Designing a minibinder for a Rhizorhabdus head-tail joining protein

Target, the head-tail joining protein from Rhizorhabdus: MTDPFSFGIGVLFRDAASIPATFHAGGSGAGLPVRVIRSQPDQLVGFGDGDIVMATNLLDIQRSDIADPVTGDEVQLYLNDLRTVPGDRLRLAGQGRLDEEGLTWRCPAEPV

Starting binder: NINKKRFKNALKDLKELIKEFFGDDDDAKELFEEIDDFLEMIENEPDLSEEEMRSMLKDLKNAFLKAKRRYRRKKKKR

A model of the two together, with the target as the first chain:
């Protein structure tokens, strides 16, 4: 049973400008297909020393897709929905932060 | 690649779903305004880049999270 706001977030990942990708625990293996939202923040870092490990990329990952993303996991982005044309590959650079509602991870990442 | 038409239709359907859940409740008004603003931008900015769309998606995701927090507080009440 999912409230409409939780369902709406899933719609954003499914039908929005999300990026087809694969998630690779520990950076290896064939990976699990996921869709992620990528942003390149210009202000996330400015507020404290703990932000120094944050890369220029943030990946939003649904908790329903990946329960426990950790530093060292990697995400292969693709340019197409069939995942046949690889794009950037990003490595999670810090502990993912779960939002207050427990729906999405926000993970700092950097190019591999 | 972003399919603007599919995304626009998904947002319209989602707005109707939320209206069904809340009715015409003022508590969802801020979220509806954010959705409407995003829909207007998609329709009126034919050269909107994928990067700009992703930035707007992040803002919209945050608006949904804010609305869920408000819904959760209302459900807990007191």
């Amino acid at each position: 049973m999912t409230d409409p706001f939780s369902f709406g977030i899933g719609v954003l990942f499914r039908d929005a400008a999300s990026i087809p990708a694969t998630f690779h625990a520990g950076g290896s293996g064939a990976g699990l297909p996921v869709r992620v939202i990528r942003s390149q923040p210009d202000q996330l870092v400015g507020f404290g020393d703990g932000d120094i490990v944050m890369a220029t990329n943030l990946l939003d990952i649904q908790r329903s897709d990946i329960a426990d993303p950790v530093t060292g996991d990697e995400v292969q982005l693709y340019l197409n929905d069939l995942r046949t044309v690889p794009g950037d590959r990003l490595r999670l650079a810090g502990q993912g932060r779960l939002d207050e509602e427990g729906l999405t991870w926000r993970c700092p990442a950097e190019p591999v | 690649n972003i399919n603007k038409k599919r995304f626009k239709n998904a947002l319209k359907d989602l707005k109707e779903l939320i209206k069904e859940f809340f009715g015409d409740d003022d508590d969802a008004k801020e979220l509806f305004e954010e959705i409407d603003d995003f829909l207007e931008m998609i329709e009126n900015e034919p050269d909107l880049s994928e990067e700009e769309m992703r930035s707007m998606l992040k803002d919209l995701k945050n608006a949904f999270l804010k609305a869920k927090r408000r819904y959760r507080r209302k459900k807990k009440k007191r």

All structures and changes in binding described here are computed, not measured.

1. Do the binder swaps Ile18 to Trp, Phe64 to Tyr and Ala67 to Val improve, impair or maintain binding? All three original residues touch target Phe5, and Phe64 also meets Gly8, Ile9 and Leu12. Prediction: they likely impair it. No reliable pose emerges, perhaps because three larger side chains crowd one hydrophobic patch.

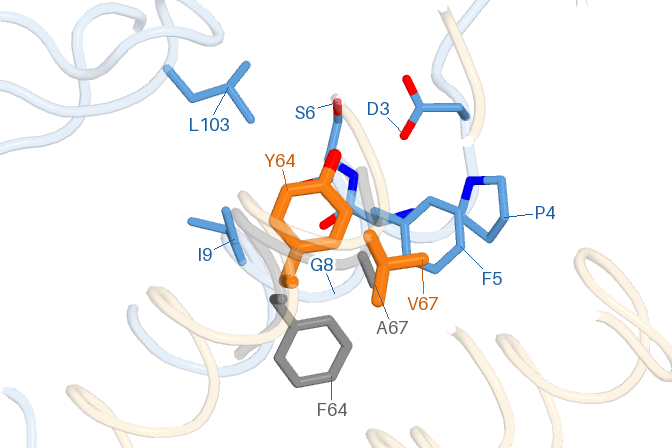
Phe64 to Tyr and Ala67 to Val near target Phe5, Gly8 and Ile9, with old side chains gray, new ones orange and target residues blue. Dashes in these pictures mark polar contacts in a single prediction; a bond that most other predictions lack is treated as absent in the text.

2. Would Ile18 to Leu, Ala67 to Ser and Arg69 to Glu leave binding unaffected? Ile18 and Ala67 contact target Phe5, while Arg69 forms a salt bridge with Glu100. Prediction: no, binding would drop. The placement becomes uncertain, and setting an acid beside target Glu100 is one plausible cause.

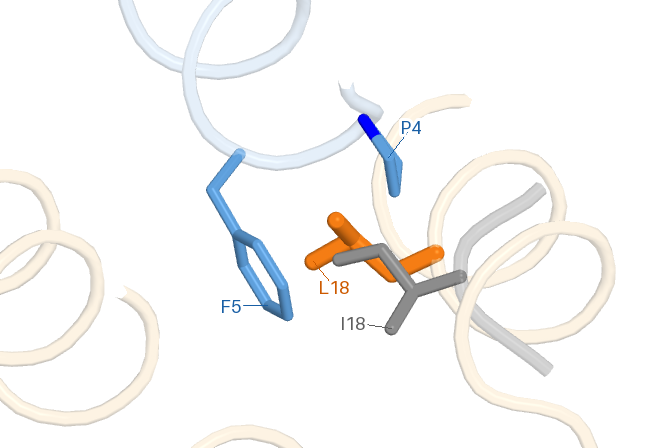
Ile18 to Leu, overlaid on the earlier pose beside target Pro4 and Phe5.

3. Should Ile2 to Leu, Lys58 to Val and Phe64 to Met go into affinity maturation? Ile2 touches target Ala17, Lys58 sits near the like-charged Arg106, and Phe64 covers Phe5, Gly8, Ile9 and Leu12. Prediction: yes, they seem to boost binding, and all are carried forward. Leu2 has no lasting contact, while Met64 retains target Phe5, Gly8 and Ile9. Neutral Val58 only grazes the target but may relieve repulsion.

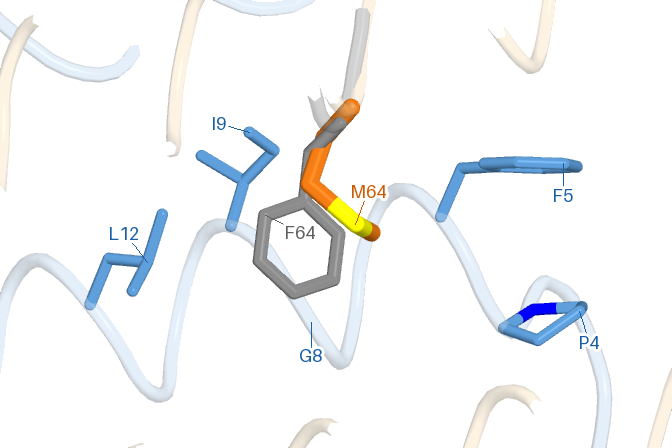
Phe64 to Met among target Phe5, Gly8, Ile9 and Leu12.

4. Do Phe7 to Ile, Leu14 to Met and Glu20 to Asn hurt or help? Binder Phe7 rests on target Asp15 with a backbone hydrogen bond, Leu14 touches Gly8, and Glu20 has no steady partner. Prediction: they hurt. Ile7 moves to target Ala16 and Met14 adds Leu12, but binder Leu57 and Leu60 both lose Leu12, suggesting disturbed packing.

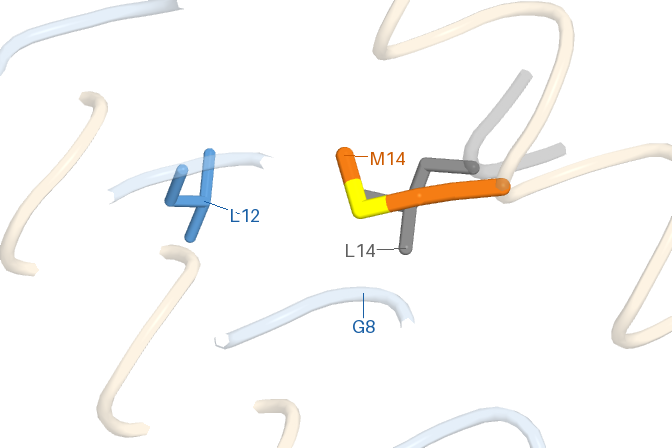
Leu14 to Met beside target Gly8 and Leu12.

5. Do Arg6 to Lys, Phe7 to Leu and Arg54 to Met tighten or loosen the modelled complex? Arg6 touches target Ala16 and pairs with Asp81, Phe7 meets Asp15, and Arg54 lies against Ala17 and Ile19. Prediction: they loosen it. The binder finds no dependable position, possibly because its hold around the target's Asp15 loop is disrupted.

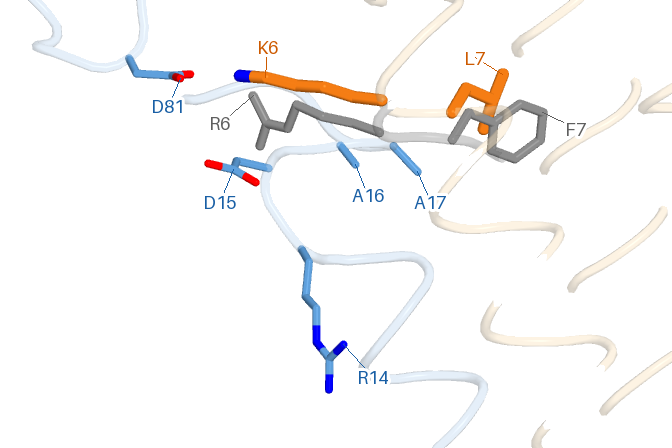
Arg6 to Lys and Phe7 to Leu near target Asp15, Ala16 and Asp81.

6. Phe7 to Leu, Lys61 to Met and Arg72 to Lys: keep or toss? Phe7 contacts target Asp15, while Lys61 and Arg72 form salt bridges with Asp60 and Glu101, respectively. Prediction: toss; binding worsens sharply. The pose is unresolved. Methionine offers target Asp60 neither a charge nor a hydrogen-bond donor, which may contribute.

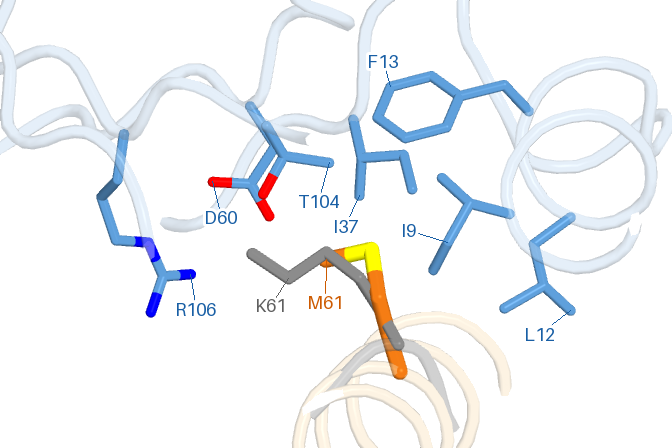
Lys61 to Met, overlaid near target Asp60, Thr104 and Arg106.

7. How do Glu20 to Asn, Phe21 to Ser and Ala67 to Lys affect binding? Glu20 lacks a stable contact, Phe21 touches target Pro4, and Ala67 touches Phe5. Prediction: they likely improve it greatly, giving the best design so far. Asn20 stays free, Ser21 brushes target Phe7, and Lys67 keeps Phe5. Binder Leu14 and Leu17 gain target Val11, so removing the ring may let the first helix settle, though no swap is tested alone.

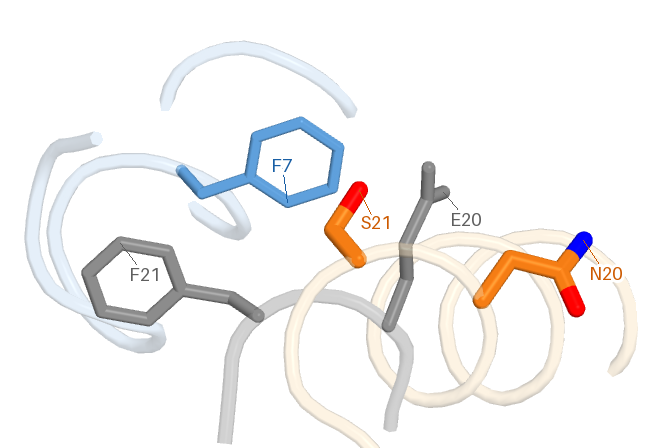
Phe21 to Ser and Glu20 to Asn near target Phe7.

8. Is binding indifferent to Asn1 to Ser, Met41 to Ile and Lys61 to Tyr? Asn1 skims target Leu79, Met41 has no regular partner, and Lys61 bonds with Asp60 and Thr104. Prediction: no, binding would drop steeply. Tyr61 hydrogen-bonds to target Asp60, but the binder shifts and Leu14 loses Val11. Which swap is responsible is unclear.

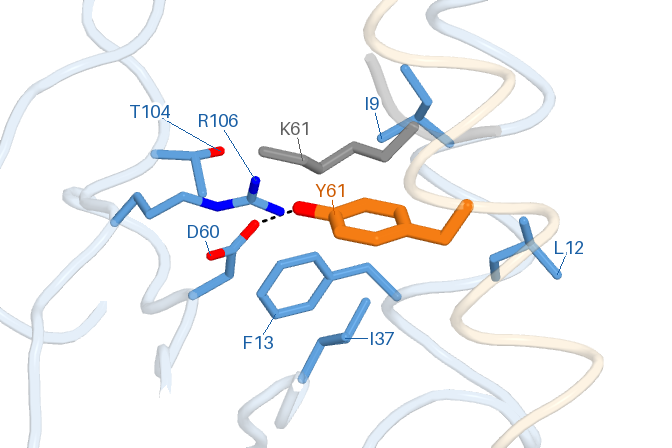
Lys61 to Tyr among target Ile9, Phe13, Ile37 and Asp60.

9. Do Leu57 to Phe, Lys61 to Tyr and Lys67 to Val belong in the maturation pool? Leu57 contacts target Leu12, Ala17 and Ile37, Lys61 pairs with Asp60, and Lys67 lies on Phe5. Prediction: no, they seem to undermine binding badly. Tyr61 bonds to target Asp60 and Val67 keeps Phe5, but Phe57 trades Ile37 for Ala16. Two new rings may be too much here, as the pose moves and the first helix loses target Val11.

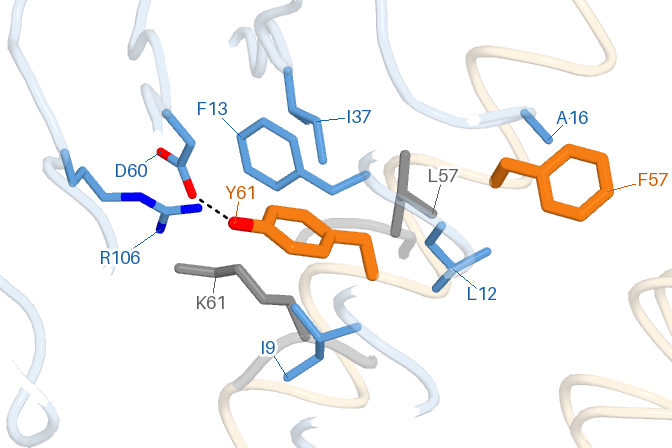
Lys61 to Tyr and Leu57 to Phe near target Leu12, Ala16, Ile37 and Asp60.

10. Is binding helped or hurt by Leu2 to Val, Leu65 to Asn and Lys68 to Glu? Leu2 touches target Ala17, and Leu65 meets Ile9, Asp99 and Glu101. Lys68 lies on target Phe5 and bonds with Asp3 and Ser6. Prediction: it is badly hurt. No convincing complex forms, perhaps because Glu68 brings negative charge to an acidic region.

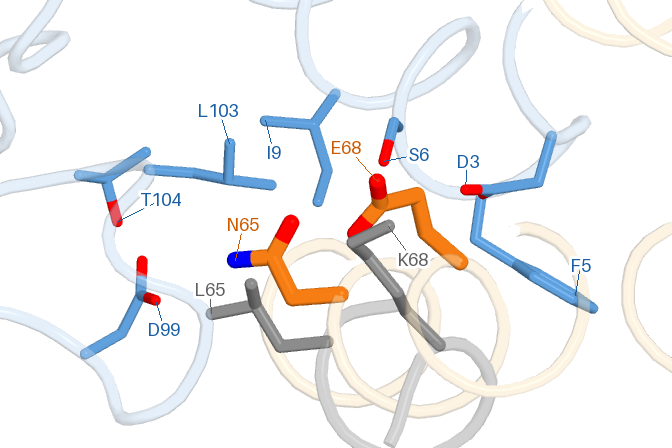
Lys68 to Glu and Leu65 to Asn, overlaid near target Asp3, Phe5 and Asp99.

11. Is the modelled complex tighter or looser with Arg6 to Leu, Leu60 to Val and Lys68 to Phe? Arg6 and Leu60 lightly touch target Ala16 and Leu12, respectively, while Lys68 engages Asp3, Phe5 and Ser6. Prediction: much looser. The docking is uncertain. Phenylalanine, like glutamate, cannot replace the salt bridge to target Asp3, a possible shared cause.

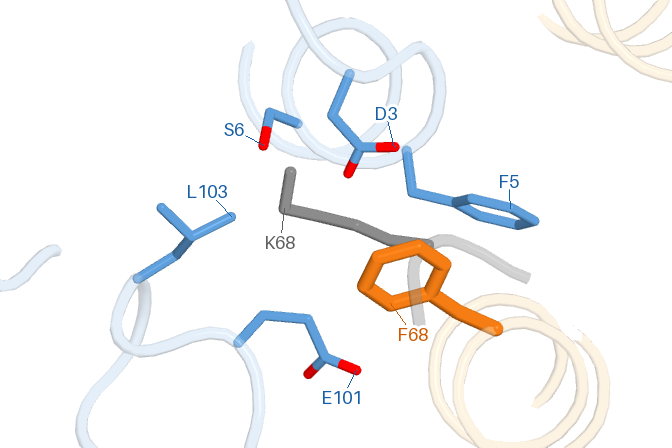
Lys68 to Phe beside target Asp3, Phe5 and Ser6.

12. Leu14 to Phe, Asp27 to Tyr and Leu60 to Phe: retain or discard? Leu14 sits against target Gly8 and Val11, Asp27 touches Phe5, and Leu60 grazes Leu12. Prediction: discard; binding worsens greatly. No trustworthy pose remains, suggesting too little room for three added rings along the target helix.

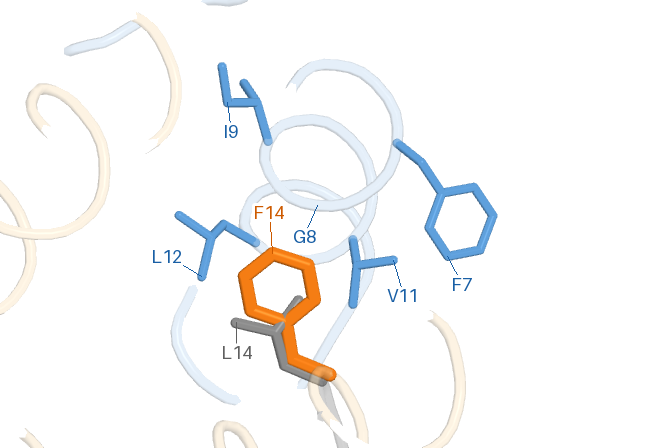
Leu14 to Phe, overlaid beside target Gly8, Val11 and Leu12.

13. Will Ile18 to Met, Phe22 to Glu and Asn62 to His raise, lower or preserve binding? Ile18 contacts target Phe7 and Gly8, Phe22 covers Met1 through Pro4 plus Phe7, and Asn62 skims Arg106. Prediction: they likely lower it considerably. Met18 moves to target Pro4 and Phe5, and His62 hydrogen-bonds to Arg106. Glu22 holds nothing steadily, and the lost aromatic packing probably outweighs that bond.

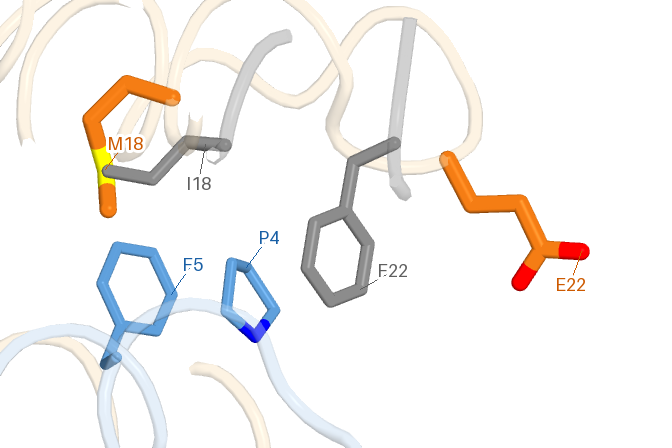
Ile18 to Met and Phe22 to Glu near target Pro4 and Phe5.

14. Would binding stay the same with Phe22 to Met, Glu51 to Leu and Arg72 to Leu? Phe22 covers the target's N-terminus, Glu51 brushes Gln40, and Arg72 pairs with Glu101. Prediction: no, it would fall sharply. Leu51 gains packing on target Ser39 and Gln40, but Met22 reaches only Pro4 and Phe5. Leu72 gives up the salt bridge, and either loss could matter.

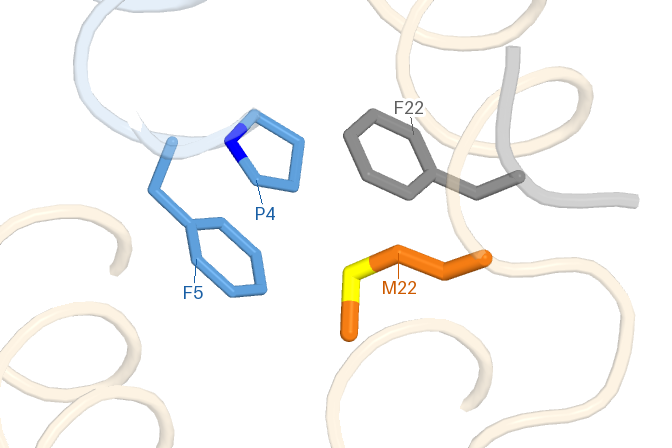
Phe22 to Met beside target Pro4 and Phe5.

15. Should Leu17 to Ile, Glu51 to Gln and Leu57 to Phe advance to maturation? Leu17 touches target Phe7 and Val11, Glu51 grazes Gln40, and Leu57 meets Leu12, Ala17 and Ile37. Prediction: no, they seem to weaken binding greatly. Ile17 keeps its partners, and Gln51 hydrogen-bonds to the backbone of target Gln40. Phe57 again loses target Ile37, hinting that a ring fits poorly.

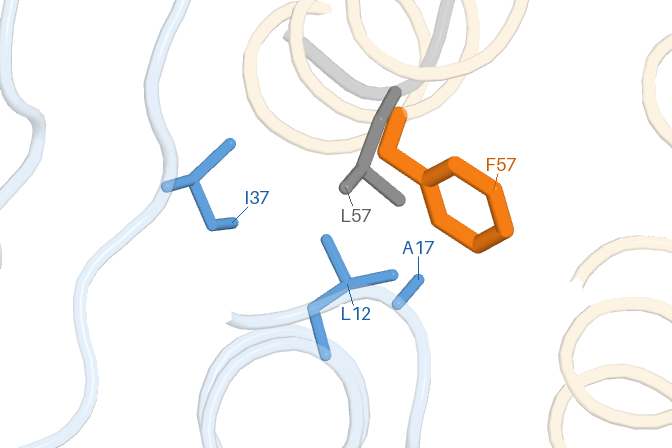
Leu57 to Phe among target Leu12, Ala17 and Ile37.

16. Do Phe22 to His, Met64 to Trp and Arg69 to Tyr help or hurt? Phe22 rests on the target's N-terminus, Met64 contacts Gly8, Ile9 and Leu12, and Arg69 pairs with Glu100. Prediction: they hurt severely. The model cannot place the binder with confidence. Tryptophan may be too large for this site, and tyrosine forfeits the charge pair.

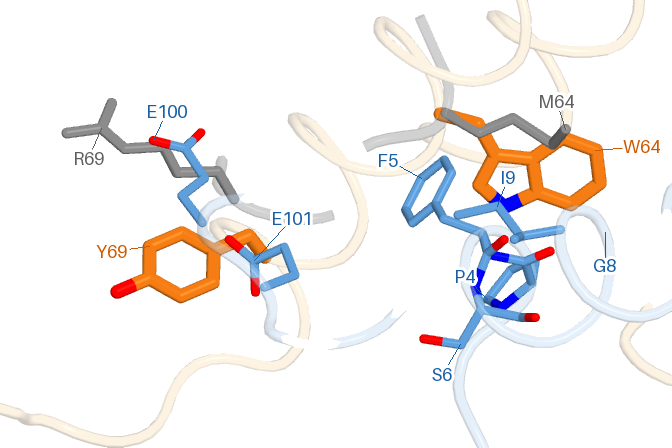
Met64 to Trp and Arg69 to Tyr, overlaid near target Gly8, Ile9 and Glu100.

17. Does the computed complex tighten or loosen with Arg6 to Lys, Lys61 to Tyr and Leu65 to Lys? Arg6 skims target Ala16, Lys61 bonds with Asp60 and Thr104, and Leu65 touches Ile9, Asp99 and Glu101. Prediction: it tightens, making this the best design so far. In a shifted pose, Lys6 packs against target Ala16, and Tyr61 contacts Leu12 and Ile37 while hydrogen-bonding to Asp60. Lys65 forms a salt bridge with target Asp99. Tyr61 also appears in two much poorer designs, so its value probably depends on the accompanying swaps.

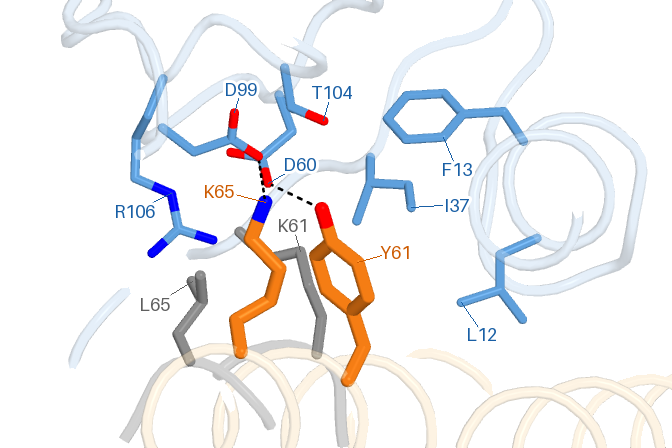
Lys61 to Tyr and Leu65 to Lys near target Leu12, Ile37, Asp60 and Asp99.

18. Asn3 to Ser, Leu57 to Phe and Arg72 to Lys: keep or toss? Asn3 has no steady partner, Leu57 touches target Ala16 and Ala17, and Arg72 pairs with Glu100 and Glu101. Prediction: toss; binding worsens greatly. Phe57 adds target Leu12, and Lys72 exchanges Glu100 for Asp3. The binder shifts, and its Lys6 and Ala10 leave target Ala16, possibly displaced by the larger ring.

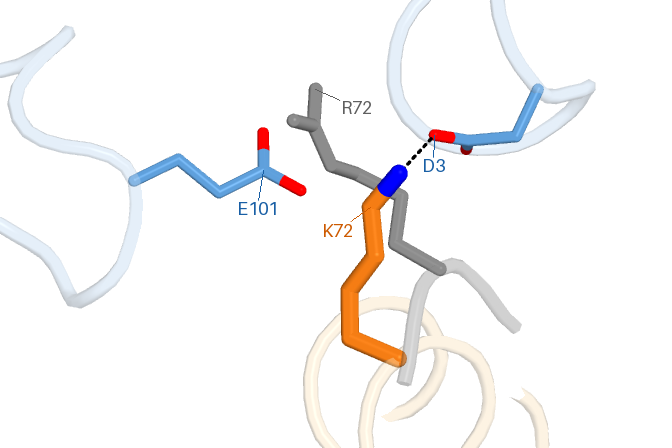
Arg72 to Lys beside target Asp3 and Glu101.

The best design overall is design 17, which includes the swaps from designs 3 and 7. It has a confidently modelled interface and is predicted to bind far better than the starting binder.

Final binder: NLNKKKFKNALKDLKELIKNSFGDDDDAKELFEEIDDFLEMIENEPDLSEEEMRSMLVDLYNAMKKKKRRYRRKKKKR

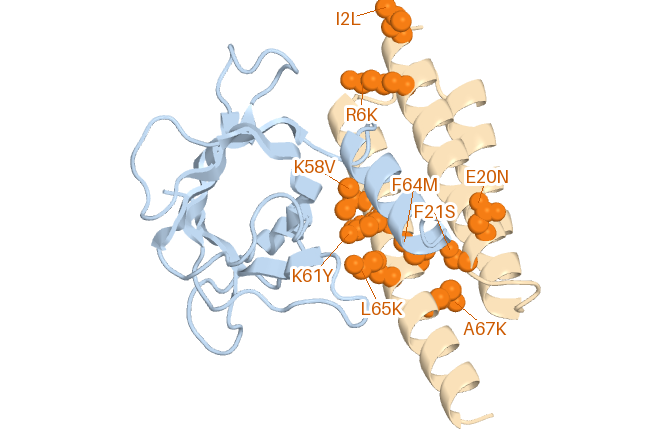
The final complex, with the target pale blue, the binder pale orange and side chains that differ from the start as orange spheres.

The predictions favor covering the target's helix from Phe5 to Leu12 with moderately sized hydrophobic side chains, here binder Leu14, Leu17 and Met64, with a small Ser21 alongside. Binder Lys6, Phe7, Ala10 and Leu57 meet the target's Ala16 loop. On the target's strands, the model favors neutral Val58 against Ile37, Tyr61 donating a hydrogen bond to Asp60, and polar Asn62 bonding to Ser39 and Arg106. The acidic loop from target Asp99 to Glu101 suits positive partners, binder Lys65 and Arg72.

The predictions disfavor added rings at binder positions 14, 57 and 60, anything larger than phenylalanine at 64, and loss of positive charge at 68, 69 or 72. Designs replacing binder Phe7, Ile18 or Phe22 also fare worse. Because every swap comes with others, these preferences are inferences from combinations.